Interviewer: The target is a bacterial SH3 domain-containing protein: MEARHYLVIQDHTSEFPEPITFEKGVPLTVGEKYEGPEGWENWIFCETPGQKGGWVPAQIIENITDNTARAREDYTARELNVQKGEQLIGTRTLNGWVWCQKSGSSESGWVPLENLQVNPAGENGSCDIK

The starting nanobody, numbered sequentially along its chain: ELQLVESGGGLVQAGGSLTVSCAASGFTFSPPAMGWSRQAPGKERELVAAINKGGSTKYADTVKGRFTISRDNAKNTLYLQMNSLKPEDTAMYYCAASIKPRGGFKLSDYDYWGQGTQVTVSG

A model of the two together, with the target as the first chain:
Amino acid sequence: MEARHYLVIQDHTSEFPEPITFEKGVPLTVGEKYEGPEGWENWIFCETPGQKGGWVPAQIIENITDNTARAREDYTARELNVQKGEQLIGTRTLNGWVWCQKSGSSESGWVPLENLQVNPAGENGSCDIK
Amino acid sequence: ELQLVESGGGLVQAGGSLTVSCAASGFTFSPPAMGWSRQAPGKERELVAAINKGGSTKYADTVKGRFTISRDNAKNTLYLQMNSLKPEDTAMYYCAASIKPRGGFKLSDYDYWGQGTQVTVSG
């Protein structure tokens, strides 16, 4: 796990309640692909019984058929509410989003990378890994 | 061409109910987010309700508990059920759609807008 320190340079507020959340191995129904003009080809719309569907990074699912898949790992689409000036610890980047935790808190979630700046004073040496 | 056409507005007495709807055409896939905004005379447009492709919803505090947004992804149709209407709900109501894969609780998230349908609450 590579931890990186970030400074929030623009506010981010989570969008919708009930983010899709599942554990490794859960069967998923693969829905409509994103066909808009944005470069979101690495996102798959997925559904699982008992919750609202959502976009899921393609990297974390294993396609079984055209319409079915299985989760390769635990995942949640939960976002983190942050304000400009806050410091975060990020541990994973997927498709331009960073899984972050607020310093001194157990509160965690995804934050868009574009809202963040790497904070060199807080780095623990992971930023040069290629 | 991408179009959003609202209908169902009208005059209703305070305490009454009204449903407005929005037909979306020309979209090659279900919009990832759709929403309703409103603009009363002399006020700025405000987003009152939003719904994403998966059916998750969010409401402005001023309408929460009284308004219900819903969508039919197969028909690309958006609905707003408005109950317990108040005179301060009087406004032009606009349908909006986002073609971005996420977003939808800010006005700036929406790429397409309808021409609006007037809702007038008397009494």

Designer: Every structure and every change in binding described here is a computed prediction, not a measurement.

Interviewer: Tell me what Gly55Ile, in the binder's CDR2, does to affinity for the target.

Designer: Lowers it, by prediction. Gly55 only grazes the target's Lys52, and isoleucine finds no lasting partner. The binder shifts: its Phe29 gains contact with target Pro37, but its Ala50 leaves target Phe16, and hydrogen bonds to target Glu32 and Pro17 disappear. A branched residue may distort this loop, and the parent keeps glycine.

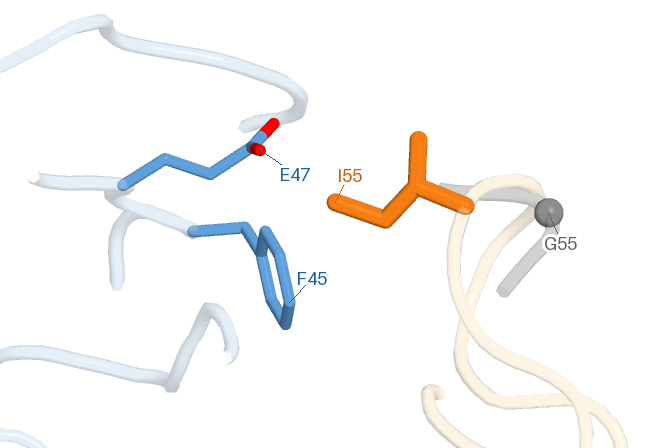
Gly55Ile near target Phe45 and Glu47, with the parent laid onto the new pose, the old residue gray, the new one orange and target residues blue. Each close-up shows one of several predicted models, with close polar atoms joined by dashes; only those that persist from model to model count as bonds in the text.

Interviewer: Which direction does affinity move with Ala50Met, also in CDR2?

Designer: Sharply downward, in the prediction. Ala50 rests against the target's Phe16, probably with too little room for methionine. The variant cannot be placed reliably on the target, so crowding is only an inference.

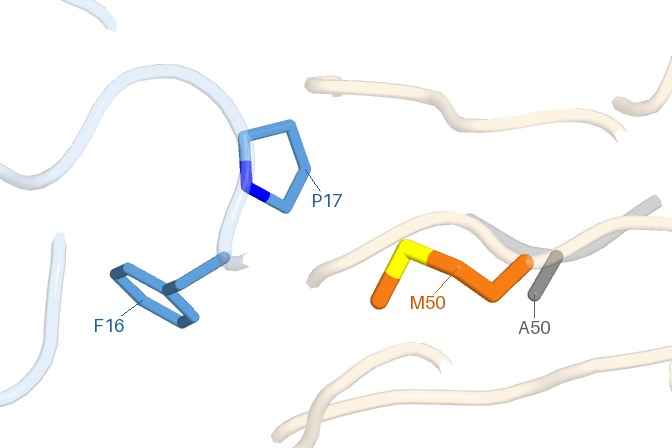
Ala50Met beside target Phe16 and Pro17.

Interviewer: Would Gly54Gln, in the same loop, strengthen the binder's grip?

Designer: No, it weakens the predicted grip. Glycine skims target Phe45, Lys52 and Gly53, while glutamine presses against them and the target's own Gly54. Other contacts form too, but binder Ser56 loses its hydrogen bond to the backbone of target Pro17, and binder Pro101 leaves target Trp40. The added packing apparently does not repay the disturbance.

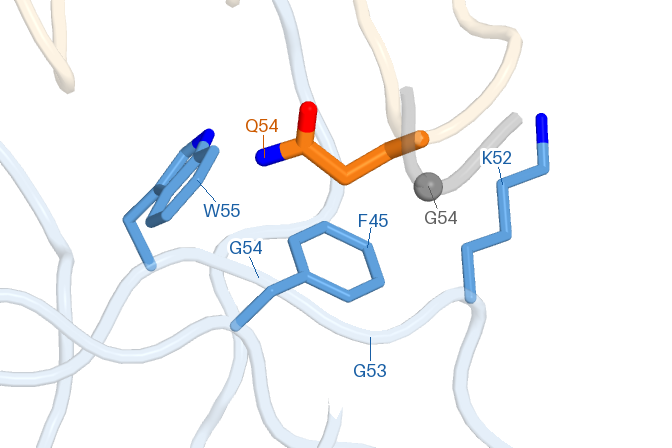
Gly54Gln among target Phe45, Lys52, Gly53, Gly54 and Trp55.

Interviewer: Does the Gly54Asn variant represent an improvement?

Designer: No, a predicted regression. The shorter amide meets target Lys52 and hydrogen-bonds to the backbone of target Gly53, yet the same Ser56 bond is lost from the binder. The loop may need a backbone shape that glycine adopts most easily.

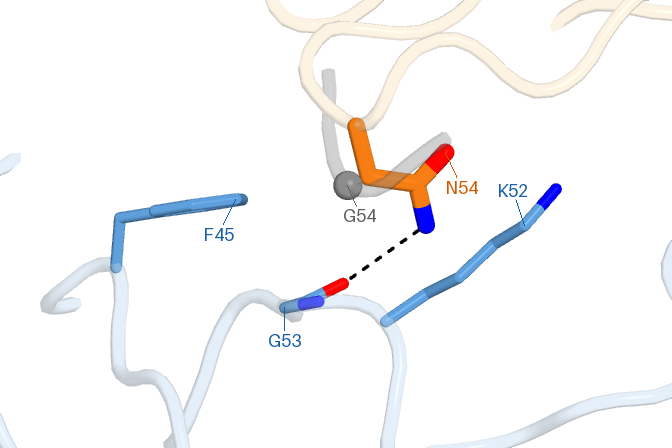
Gly54Asn with target Phe45, Lys52 and Gly53.

Interviewer: Weaker or stronger: the binder with Phe105Thr, in CDR3?

Designer: Stronger, as modelled. Phenylalanine has no consistent partner here, whereas threonine settles against target Glu15 and Phe16. A compact side chain seems to fit beside this target loop more readily than an aromatic ring. This variant becomes the parent.

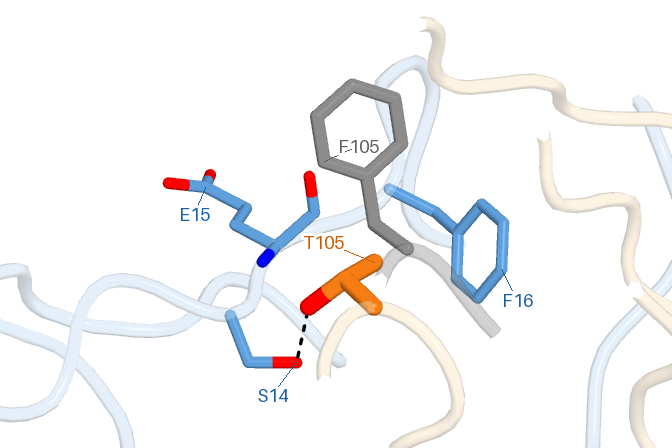
Phe105Thr beside target Ser14, Glu15 and Phe16.

Interviewer: Tell me what Lys106Arg, next door, does to affinity.

Designer: Leaves the predicted affinity about unchanged. Lysine brushes target His12, and arginine brushes target Asp11 and Thr13. Both are positive and neither engages firmly, which may be why the swap matters little. Lys106 stays.

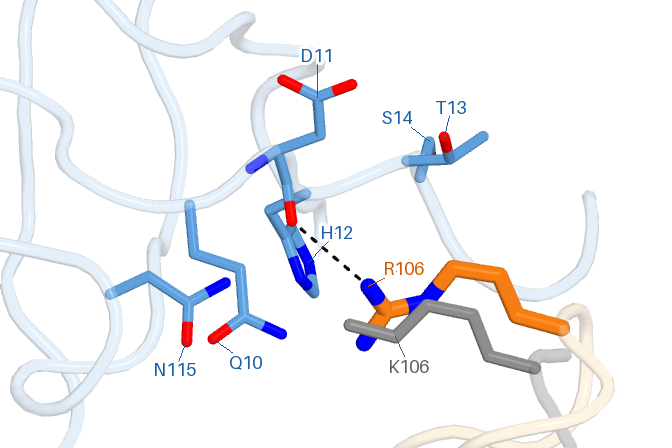
Lys106Arg near target Asp11, His12 and Thr13.

Interviewer: Which direction does affinity move with Lys53Trp, in CDR2?

Designer: Steeply downward, by prediction. Lys53 lies against target Phe45 and Trp55 and forms a salt bridge with target Glu32. Tryptophan removes the charge and adds rigid bulk, either of which could hurt, though no dependable bound structure emerges to show how.

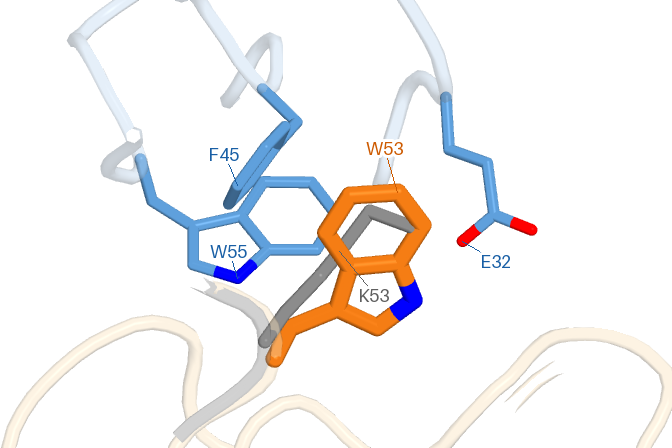
Lys53Trp with target Glu32, Phe45 and Trp55.

Interviewer: Would Pro101Val, in CDR3, strengthen the grip?

Designer: No, it greatly weakens the modelled grip. In the parent, Pro101 nestles among target Tyr34, Trp40, Trp43 and Trp55. Proline's ring stacks well on aromatic faces and restrains the backbone, and valine plausibly does neither as well. Where this variant would sit is uncertain.

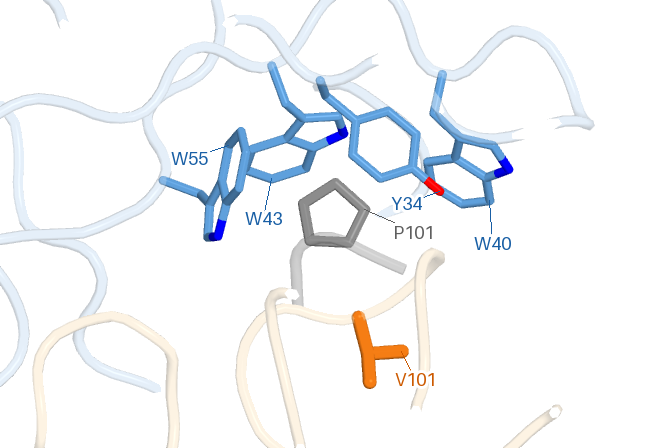
Pro101Val laid onto the parent's pose, among target Tyr34, Trp40, Trp43 and Trp55.

Interviewer: Does Ile99Leu, also in CDR3, represent an improvement?

Designer: Yes, a predicted improvement. Both residues touch target Pro37 and hydrogen-bond through their backbone to target Tyr34, so the contacts do not explain the gain. Leu99 joins Thr105 in the parent.

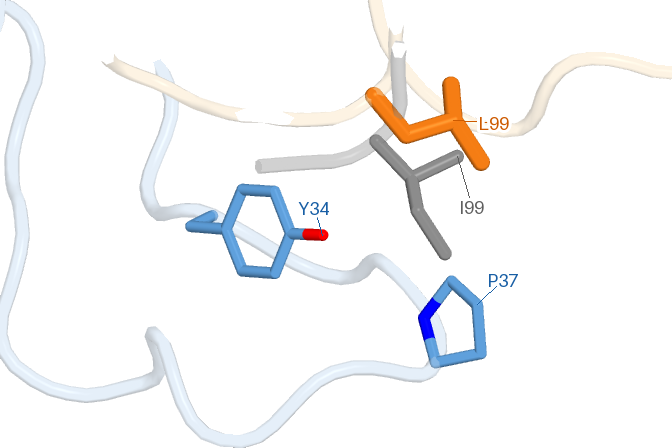
Ile99Leu beside target Tyr34 and Pro37.

Interviewer: Weaker or stronger: the binder with Pro101Trp?

Designer: Much weaker, as computed. Tryptophan still meets target Tyr34, Trp43 and Trp55, and trades Trp40 for Trp97. Elsewhere, binder Ser30 loses its backbone hydrogen bond to target Glu32, and binder Pro32 and Arg102 part from target Trp55 and Trp40, respectively. Together with valine, this suggests that the site needs proline's shape more than hydrophobic surface.

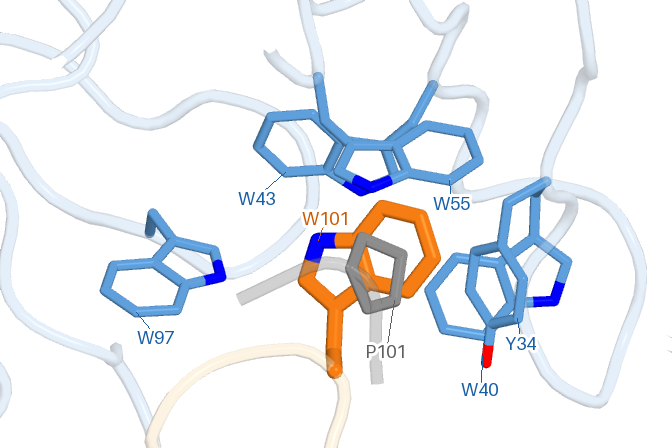
Pro101Trp among target Tyr34, Trp40, Trp43, Trp55 and Trp97.

Interviewer: Tell me what Phe29Ile, in CDR1, does to affinity.

Designer: Raises it, in the prediction. Phenylalanine lies along target Tyr34, Glu35 and Gly36, while isoleucine leans on target Glu32. Binder Leu99 loses its links to target Tyr34 and Pro37, and binder Pro101 leaves target Trp40. Isoleucine may simply fit better, but the contacts alone do not account for the gain. Ile29 is carried forward.

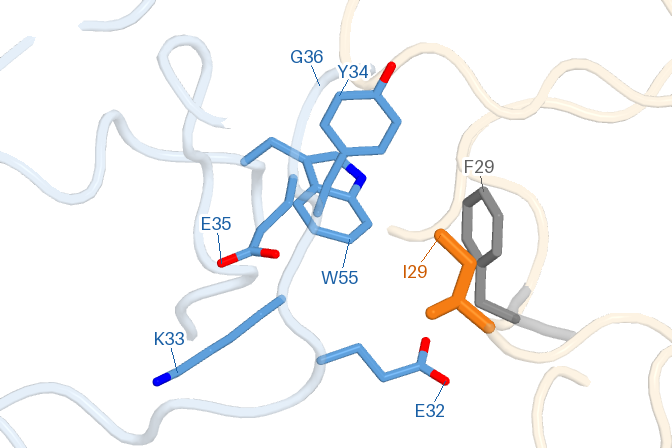
Phe29Ile near target Glu32, Tyr34, Glu35 and Gly36.

Interviewer: Which direction does affinity move with Gly54Arg, back in CDR2?

Designer: Far downward, as modelled. Glycine sits lightly by target Phe45, Lys52 and Gly53, and the arginine variant has no trustworthy placement. Repulsion from that lysine might contribute, but neutral glutamine and asparagine also fare worse, so a need for glycine's size or flexibility is the likelier common cause.

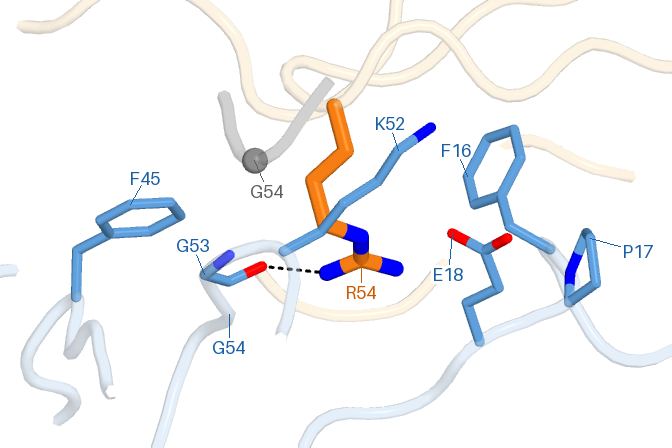
Gly54Arg near target Phe16, Glu18, Phe45, Lys52 and Gly53.

Interviewer: Would Arg102His, in CDR3, strengthen the grip?

Designer: No, predicted binding stays roughly where it was. Histidine keeps arginine's packing against target Trp43 and Trp97, but gives up the salt bridge to target Glu79 and the hydrogen bond to the backbone of target Ala77. That suggests the packing matters more here than the polar links. The parent retains arginine.

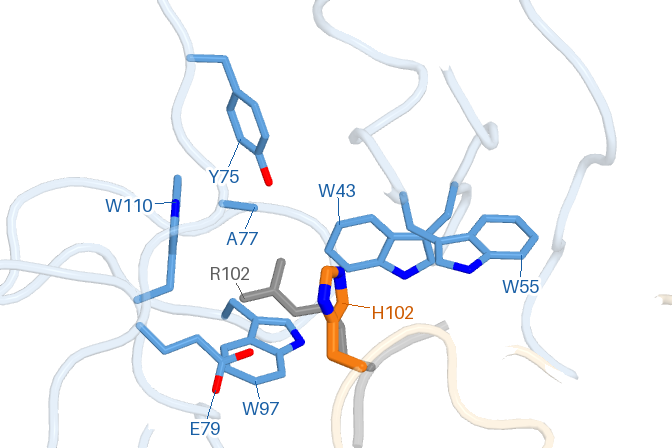
Arg102His with target Trp43, Ala77, Glu79 and Trp97.

Interviewer: Does Ile51Val, in CDR2, represent an improvement?

Designer: No; computed binding is neither clearly better nor worse. Either residue makes only glancing contact with target Phe16, so trimming a carbon probably changes little. Ile51 remains.

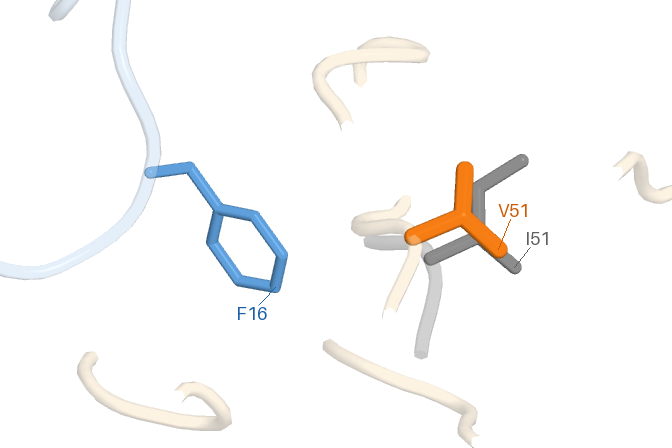
Ile51Val near target Phe16.

Interviewer: Weaker or stronger: the binder with Thr105Phe?

Designer: Weaker, by prediction. Phenylalanine makes a backbone hydrogen bond to target Glu15 but lacks threonine's packing against Glu15 and Phe16, and binder Ser56 no longer rests on target Pro17. Contacts regained with target Tyr34 and Trp40 evidently do not compensate. Threonine is preferred in this background too, and stays.

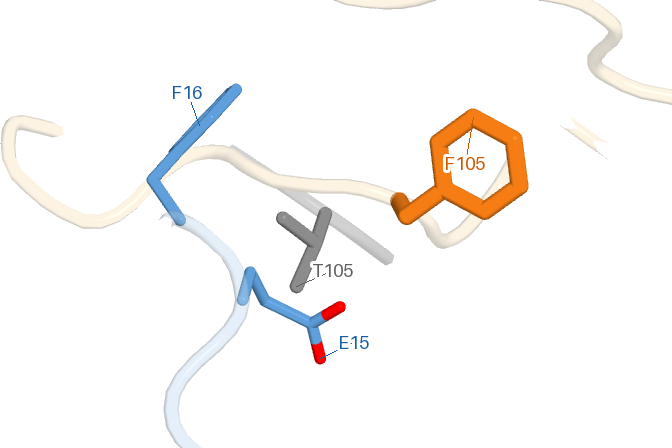
Thr105Phe beside target Glu15 and Phe16.

Interviewer: Tell me what Lys53Phe does to affinity.

Designer: Lowers it greatly, as modelled. Phenylalanine touches target Glu32 and Phe45, but loses the salt bridge and the contact with target Trp55, while binder Ser56 stops packing against target Pro17. As with tryptophan, a ring seems a poor replacement for a flexible chain that crosses the aromatics and ends in a positive charge.

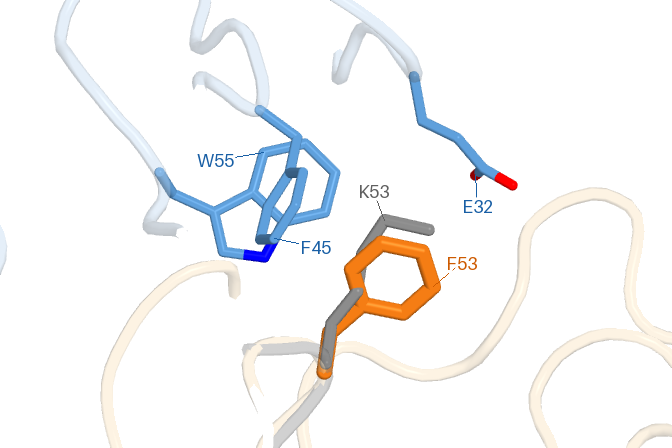
Lys53Phe with target Glu32, Phe45 and Trp55.

Interviewer: Which direction does affinity move with Ile29Ser, in CDR1?

Designer: Downward, in the prediction. Serine gives up isoleucine's contact with target Glu32 and finds no stable replacement, and binder Ser30 loses its backbone hydrogen bond to that glutamate. Binder Pro32 and Leu99 pick up contacts with target Tyr34, apparently too little to make up for it. Serine may be too small or polar here.

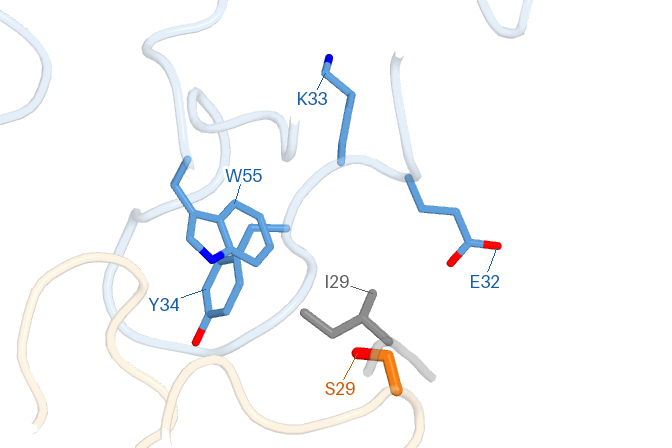
Ile29Ser near target Glu32, Lys33, Tyr34 and Trp55.

Interviewer: Which design comes out best overall?

Designer: Phe29Ile/Ile99Leu/Phe105Thr, which has a confidently modelled interface and is predicted to bind far better than the start: ELQLVESGGGLVQAGGSLTVSCAASGFTISPPAMGWSRQAPGKERELVAAINKGGSTKYADTVKGRFTISRDNAKNTLYLQMNSLKPEDTAMYYCAASLKPRGGTKLSDYDYWGQGTQVTVSG

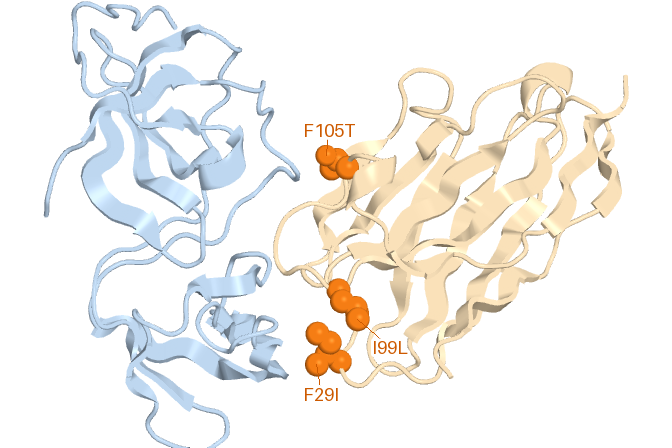
The final complex, with the target pale blue, the binder pale orange and the Phe29Ile/Ile99Leu/Phe105Thr side chains as orange spheres.

Interviewer: What does this target want from a binder?

Designer: The predictions favor proline at binder position 101, against target Tyr34, Trp43 and Trp55, and lysine at 53, lying over target Phe45 and Trp55 and pairing with Glu32. That glutamate also takes hydrogen bonds from binder Ser30 and packing from position 29, where mid-sized, aliphatic isoleucine beats phenylalanine and serine. Around target Phe16, they favor the binder's compact Ala50 and Thr105, alongside Asn52 and Ser56. Leucine is preferred at 99, for no evident structural reason.

Binder position 102 accepts arginine or histidine against the target's tryptophans, and 51 and 106 tolerate conservative swaps. The predictions argue against replacing the binder's Gly54, Gly55 or Pro101, adding bulk at 50 or 105, and putting an aromatic ring at 53.